# Pairing a minibinder with a strand of an EF-Tu domain

How does a small protein grip a β-strand whose backbone offers hydrogen bonds, whose side chains are largely hydrophobic, and whose surroundings carry both positive and negative charges? This is the problem posed by our target, a translation elongation factor EFTu/EF1A C-terminal domain-containing protein from Bacteroidota.

Target sequence: MNSDFLIVKAKFTLYPTDEGGRKTPIVSGYRPDHVFEYKENSDDLIMAYVGDVNFEGQESLSPGESVMATIRFLRHGDIERFMQIGRVWWIHEARNRIGEAEIITI

Starting minibinder, 91 residues: SNTPSANNYVVRLAAFVKEGDLWKLVELELEEENGEEVEVDVEVEQDGDDVTLILTFDDGSTITVHGVVMYDEESNEYVLEQASVIYEDAQ

In silico complex, binder last:
């Protein structure tokens, strides 16, 4: 079986709108930028991994809500270095941080 | 007075045709929150099916997308499956 993809189960959270999050809900299949670390020497640079988020048991997620999700990443670069149960990372739309996720199962 | 910047755009779709061993970009769609049209310079680098797109905006900022070209059965075209993206502000 080709393992080009890495699939993890995560708790996926959108920040409330009034705390800088999105103004509208997202739907399952949402494909944000996933930021696992911010580089110290590059204040004007954001590096992210791209992965689609598929919600368990619901089609949409509103600002301020959390859901269990399956997230699919292409295996690339150093992404596997971050894959530990309990790892928390940040969800971006370009430069805007709008949520966070935590690995539950790998 | 603001110049369009990499930080306002996401690569939504990049589609390719194969010419010999080379992937030739034939479709590029950017998604932007404000809907403004933008002109970008695009460079394509490849190593087999591993492809890097480098988009340079007029203000000098860049989006660099790394991924793998894969066949998408729903659209019946070869598309970039994005793996990572780097947004870099202008110098």
């Amino acid at each position: 079986m080709n393992s080009d993809f890495l699939i993890v189960k995560a708790k996926f959270t959108l920040y409330p709108t009034d705390e800088g999050g999105r103004k509208t809900p997202i739907v399952s299949g949402y494909r944000p930028d996933h930021v696992f670390e911010y580089k110290e020497n590059s204040d004007d640079l954001i590096m992210a991994y791209v992965g689609d988020v598929n919600f368990e048991g619901q089609e949409s997620l509103s600002p301020g809500e959390s859901v269990m999700a399956t997230i699919r990443f292409l295996r690339h670069g150093d992404i596997e270095r971050f894959m530990q149960i309990g790892r928390v990372w940040w969800i971006h739309e370009a430069r805007n941080r709008i949520g966070e996720a935590e690995i539950i199962t790998i | 007075s603001n110049t369009p910047s990499a930080n306002n755009y996401v690569v939504r779709l990049a589609a390719f045709v194969k010419e010999g061993d080379l992937w030739k970009l034939v479709e590029l769609e950017l998604e932007e929150e404000n809907g403004e049209e933008v002109e970008v310079d695009v460079e394509v680098e490849q190593d087999g099916d591993d492809v890097t797109l480098i988009l340079t905006f007029d203000d000098g900022s860049t989006i660099t997308v790394h991924g793998v070209v894969m066949y998408d059965e729903e659209s019946n075209e070869y598309v970039l499956e994005q793996a990572s993206v780097i947004y870099e502000d202008a110098q």

The binder's sixth strand and the following loop run along the target, with binder A83, V85, Y87 and D89 making backbone hydrogen bonds to target V50, A48, I46 and D44, respectively.

All structures here, and all verdicts on whether binding rises, falls or holds, are computed rather than measured. Each variant is built on the current lead, initially the starting design, and compared with it.

## I86->T and E88->P

What do threonine and proline do in the binder's sixth strand?

Result: The predicted effect is negative. Binder T86 keeps target L45 but loses M47, and binder P88 only grazes L45. Proline suits strands poorly and may distort this one, though neither substitution is tested alone.

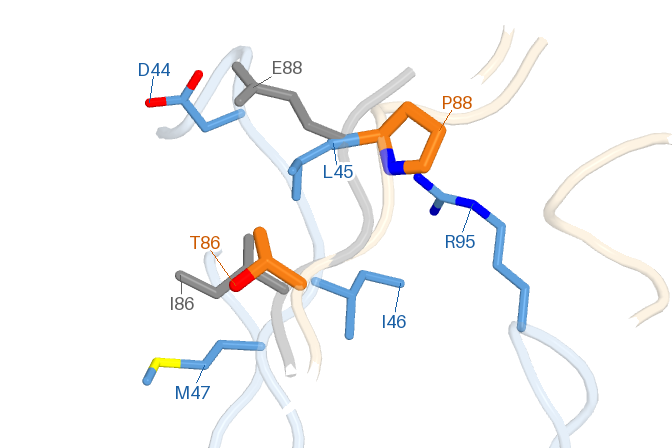
I86->T and E88->P, old side chains in gray and new in orange, with target residues including L45, M47 and R95 in blue. Dashes in these pictures mark polar contacts in a single prediction; the text follows the consensus of the predictions, so the two can differ.

## I86->G

What if binder position 86 has no side chain?

Result: This variant is predicted to bind more weakly. Isoleucine rests against target L45 and M47, whereas glycine hardly reaches M47, and binder D89 loses its backbone bond to target D44. Less packing and a more flexible strand probably both contribute.

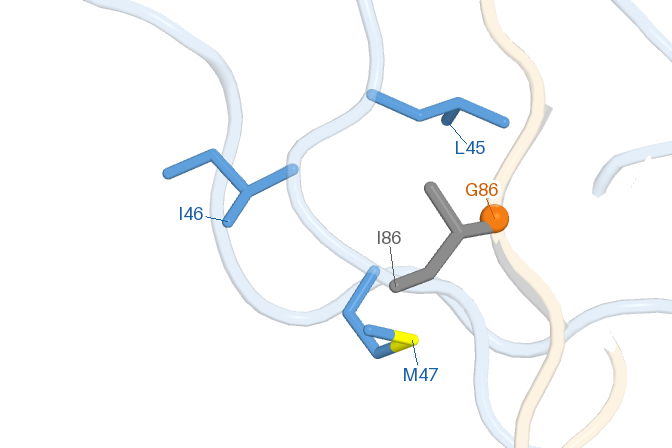
I86->G beside target L45, I46 and M47.

## E81->D and A83->H

How does the same strand take a shorter acid and a histidine?

Result: A large predicted loss follows. Binder D81 keeps the salt bridge to target R31 but gives up R72, F5 and L74, presumably for lack of reach. Binder H83 retains target V50 and L74 but loses H76. Either substitution could be responsible.

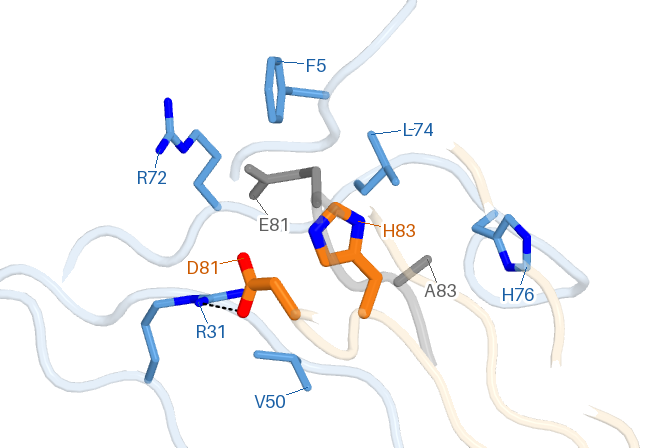
E81->D and A83->H among target F5, R31, V50, R72, L74 and H76.

## S84->M

Binder S84 lies against target Y49. What does methionine do there?

Result: The substitution is expected to help, and it enters the current lead. M84 keeps Y49 and adds target M47 and H76, while binder Y87 gains packing against target D33 and I46. The long nonpolar chain seems to cover surface that serine cannot reach.

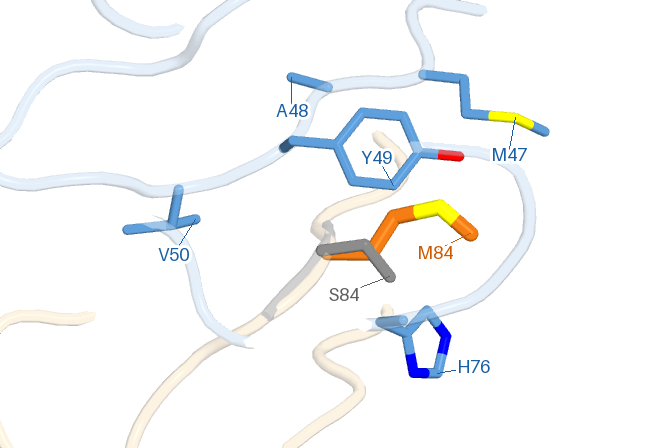
S84->M with target M47, Y49 and H76.

## Q82->Y and E88->D

Suppose the sixth strand gains a ring at 82 and a shorter acid at 88?

Result: By the model, this variant is less likely to bind. The two positions still meet target V50 and L45, respectively, while binder H66 leaves target H76. These contacts do little to explain the loss.

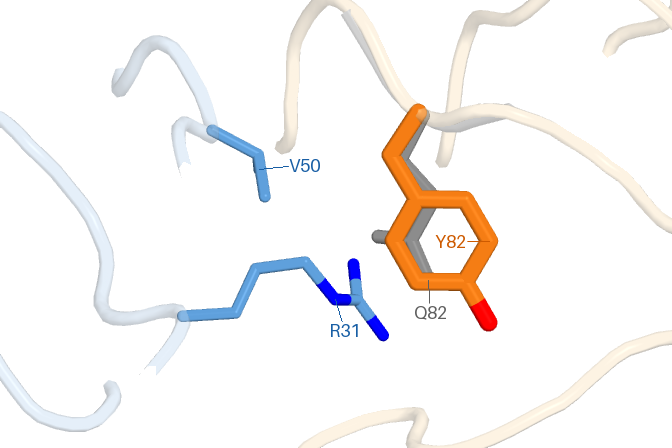
Q82->Y near target R31 and V50.

## A83->V

What difference do two methyl groups make at binder position 83?

Result: The variant is predicted to bind far more weakly. Valine keeps alanine's contacts with target V50, L74 and H76, yet binder H66, M70 and E81 lose their links to target H76, F5 and R72, respectively. Branching so near the backbone may displace these neighbours.

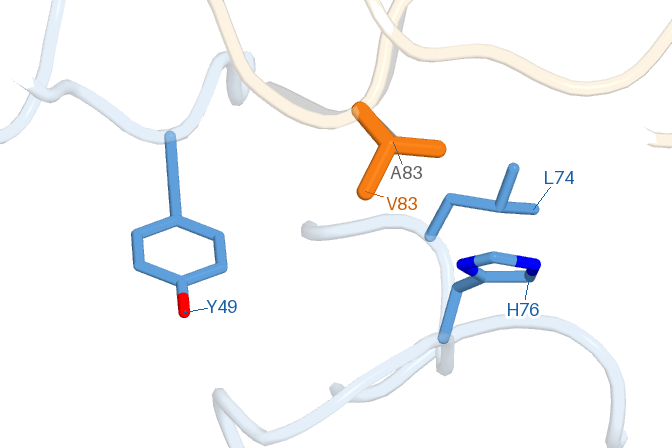
A83->V with target Y49, L74 and H76.

## E88->D and Q91->Y

What about the shorter acid together with a tyrosine at the binder's tail?

Result: Predicted binding is essentially unchanged, so the current lead stays. Binder D88 still meets target L45. Binder Y91 loses glutamine's hydrogen bond to target D44, which therefore appears dispensable.

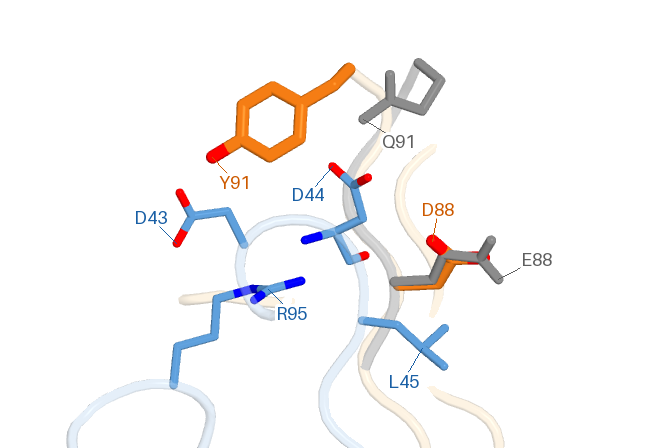
E88->D and Q91->Y near target D43, D44, L45 and R95.

## Q82->M and D89->N

What follows from a methionine in the sixth strand and a neutral amide just beyond it?

Result: The predicted effect is positive, and both substitutions join the current lead. Binder M82 keeps target V50, now with a nonpolar chain. Binder N89 loses the salt bridge to target R95, keeps D44 and adds a hydrogen bond to the D43 backbone. An amide may suit these two acidic neighbours, but neither substitution is isolated. Elsewhere, binder V10 reaches target E93, and binder E33 pairs with target K23.

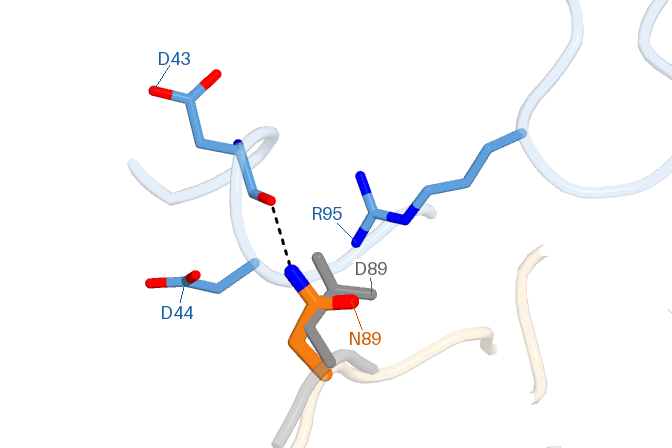
D89->N with target D43, D44 and R95.

## N2->P and L22->V

Do substitutions near the binder's N-terminus and in its second strand register?

Result: The predicted effect is neutral, and neither is kept. Neither position contacts the target consistently, before or after.

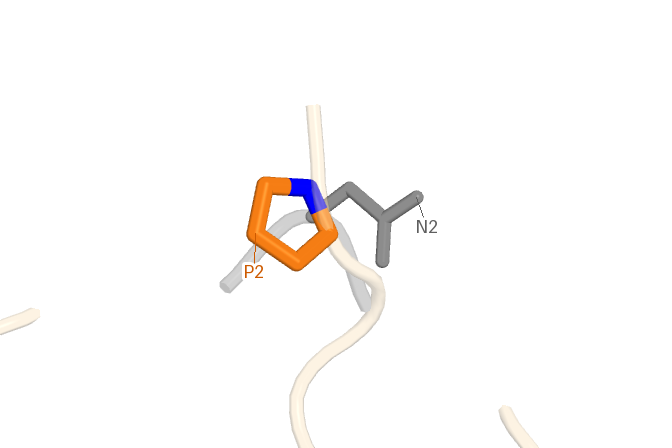
N2->P, with no target residue close enough to draw.

## Y9->F and M84->Y

What if the binder sheds a hydroxyl at loop position 9 and gains a ring at 84?

Result: Expected binding stays level, and the current lead stands. Binder F9, like tyrosine, just brushes target A94. Binder Y84 loses target H76 but still covers M47 and Y49, which may be enough.

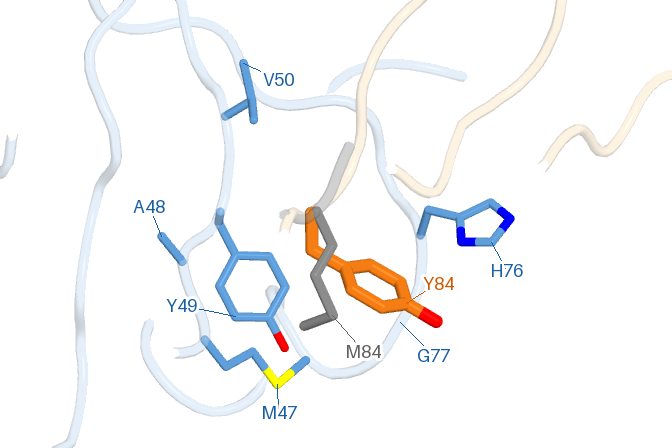
M84->Y beside target M47, Y49 and H76.

## R12->Y and A83->R

How does the binder fare with tyrosine in its first strand and arginine at 83?

Result: The pair is expected to hurt. Both positions keep their contacts, but binder H66 and M84 lose target H76, and binder E33 loses target K23. Arginine may crowd the area around H76, although its effect is not separated from tyrosine's.

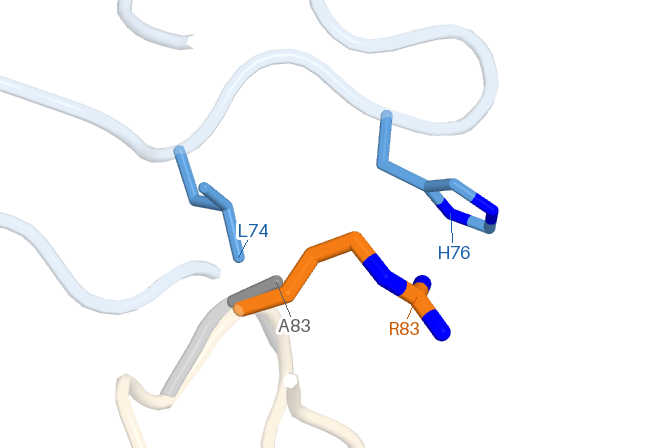
A83->R with target L74 and H76.

## I86->V and E88->F

Both binder positions face target L45. What happens when one shrinks and the other turns aromatic?

Result: Neither gain nor loss is predicted, so the pair is set aside. Binder V86 keeps L45 but loses target M47, while binder F88 covers L45 and target D44. The effects may be small or may cancel.

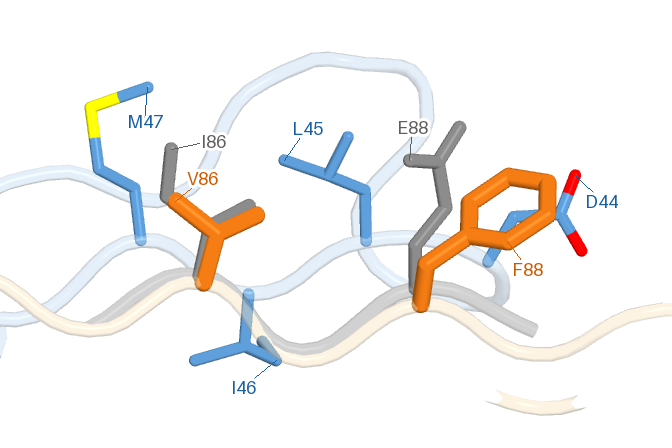
I86->V and E88->F along target D44, L45, I46 and M47.

## Y87->Q and E88->D

What if the shorter acid comes with glutamine at binder position 87?

Result: We see a predicted loss. Q87 preserves the backbone bond to target I46 but lacks tyrosine's hydrogen bond to target D33 and its packing against D33, I46 and A94. Since E88->D is tolerated alongside Q91->Y, the missing tyrosine at 87 is the likelier cause.

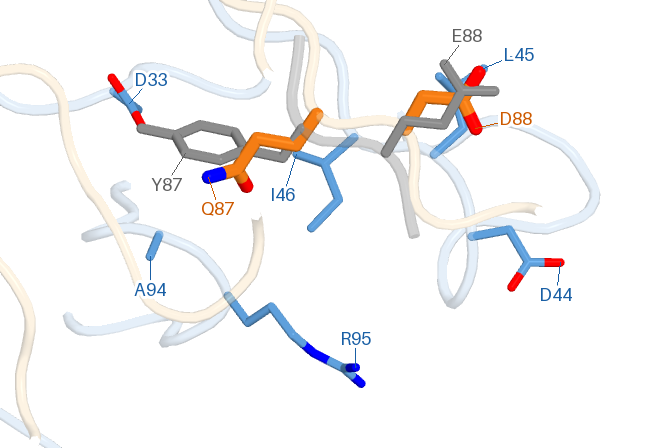
Y87->Q and E88->D with target D33, L45, I46 and A94.

## A15->V

Does added bulk in the binder's first strand matter?

Result: The model finds the variant about as likely to bind, and alanine stays. Neither residue has a lasting target contact. Binder R12 loses its backbone hydrogen bond to target R31, apparently at little cost.

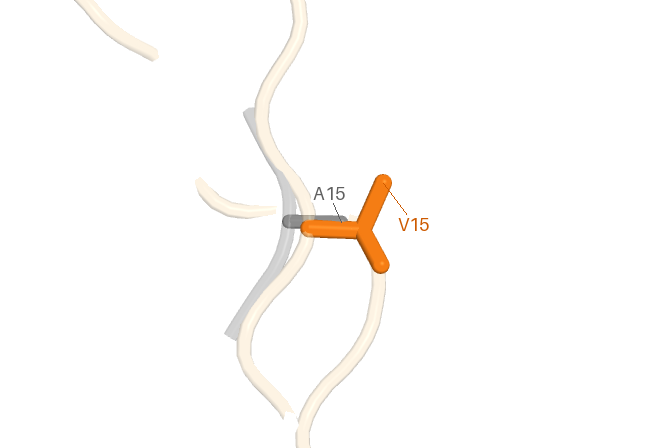
A15->V, with no target residue near enough to show.

## M70->A and E81->A

What comes of trimming two binder side chains that both touch target F5?

Result: Weaker binding is predicted. Both lose F5, and binder A81 also gives up the salt bridge to target R72 and most of its contact with L74. This patch appears to contribute, though we cannot divide the cost between the substitutions.

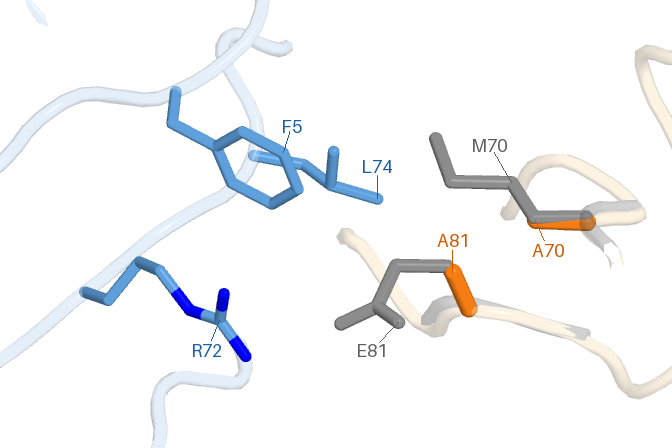
M70->A and E81->A near target F5, R72 and L74.

## N2->P and E32->N

What does proline at binder position 2 do when paired with the removal of a loop charge?

Result: This variant is predicted to bind more tightly and becomes the current lead. Neither position holds a target contact, but binder N7 gains a backbone hydrogen bond with target R95. Proline brings no gain alongside L22->V, which hints at E32->N or the combination. The mechanism is unclear.

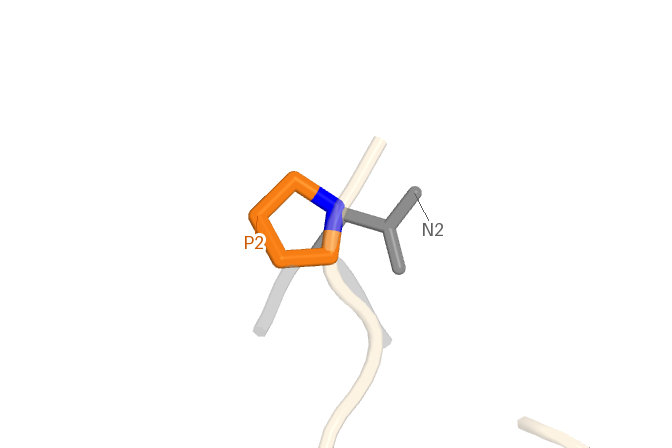
N2->P, with no target residue within drawing range.

## V10->M and A83->Q

How do methionine in the binder's first strand and glutamine at 83 perform?

Result: Predicted binding holds steady, and neither is adopted. Binder M10 adds target P32 to E93 and A94. Binder Q83 adds hydrogen bonds to target H76 and the R75 backbone, which may offset its bulk, although M10 could also be compensating.

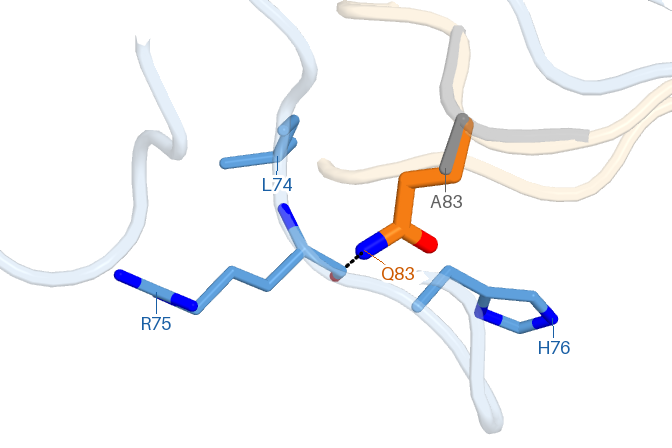
A83->Q with target L74, R75 and H76.

## R12->E and I86->E

What happens with glutamates in the binder's first and sixth strands?

Result: No appreciable change is predicted, and the current lead remains. Binder E12 keeps the backbone bond to target R31. Binder E86 loses target M47 but still lies against L45, perhaps through its methylene groups.

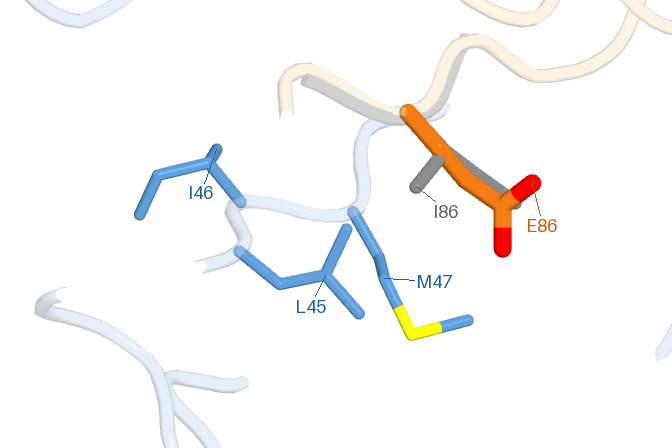
I86->E beside target L45, I46 and M47.

## The final design

The best design carries N2->P, E32->N, Q82->M, S84->M and D89->N. It is predicted to bind far more tightly than the start, and its interface is modelled with confidence.

Final sequence: SPTPSANNYVVRLAAFVKEGDLWKLVELELENENGEEVEVDVEVEQDGDDVTLILTFDDGSTITVHGVVMYDEESNEYVLEMAMVIYENAQ

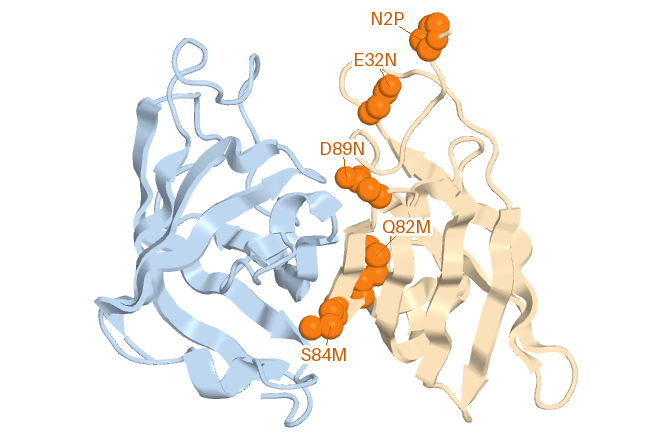
The final complex, with the target pale blue, the binder pale orange and side chains that differ from the start as orange spheres.

## What does this target want from a binder?

The predictions favor backbone pairing through binder positions 83, 85, 87 and 89, reinforced by side-chain packing. Position 84 does well with methionine or tyrosine across target M47 and Y49, and position 87 with a tyrosine reaching target D33 and A94. Binder M70 and E81 together hold the target's F5, R72 and L74 patch. Methionine at 82 and asparagine at 89 are favored as a pair, as are binder P2 and N32, for less evident reasons.

Alanine is the safest choice at binder position 83, with glutamine tolerated alongside M10. Positions 86 and 88 accept varied side chains that reach target L45.

The predictions argue most clearly against valine at 83 and glycine at 86. On the weaker evidence of paired substitutions, they also discourage histidine or arginine at 83, tyrosine at 82, proline at 88, shortening E81 and removing the ring of Y87.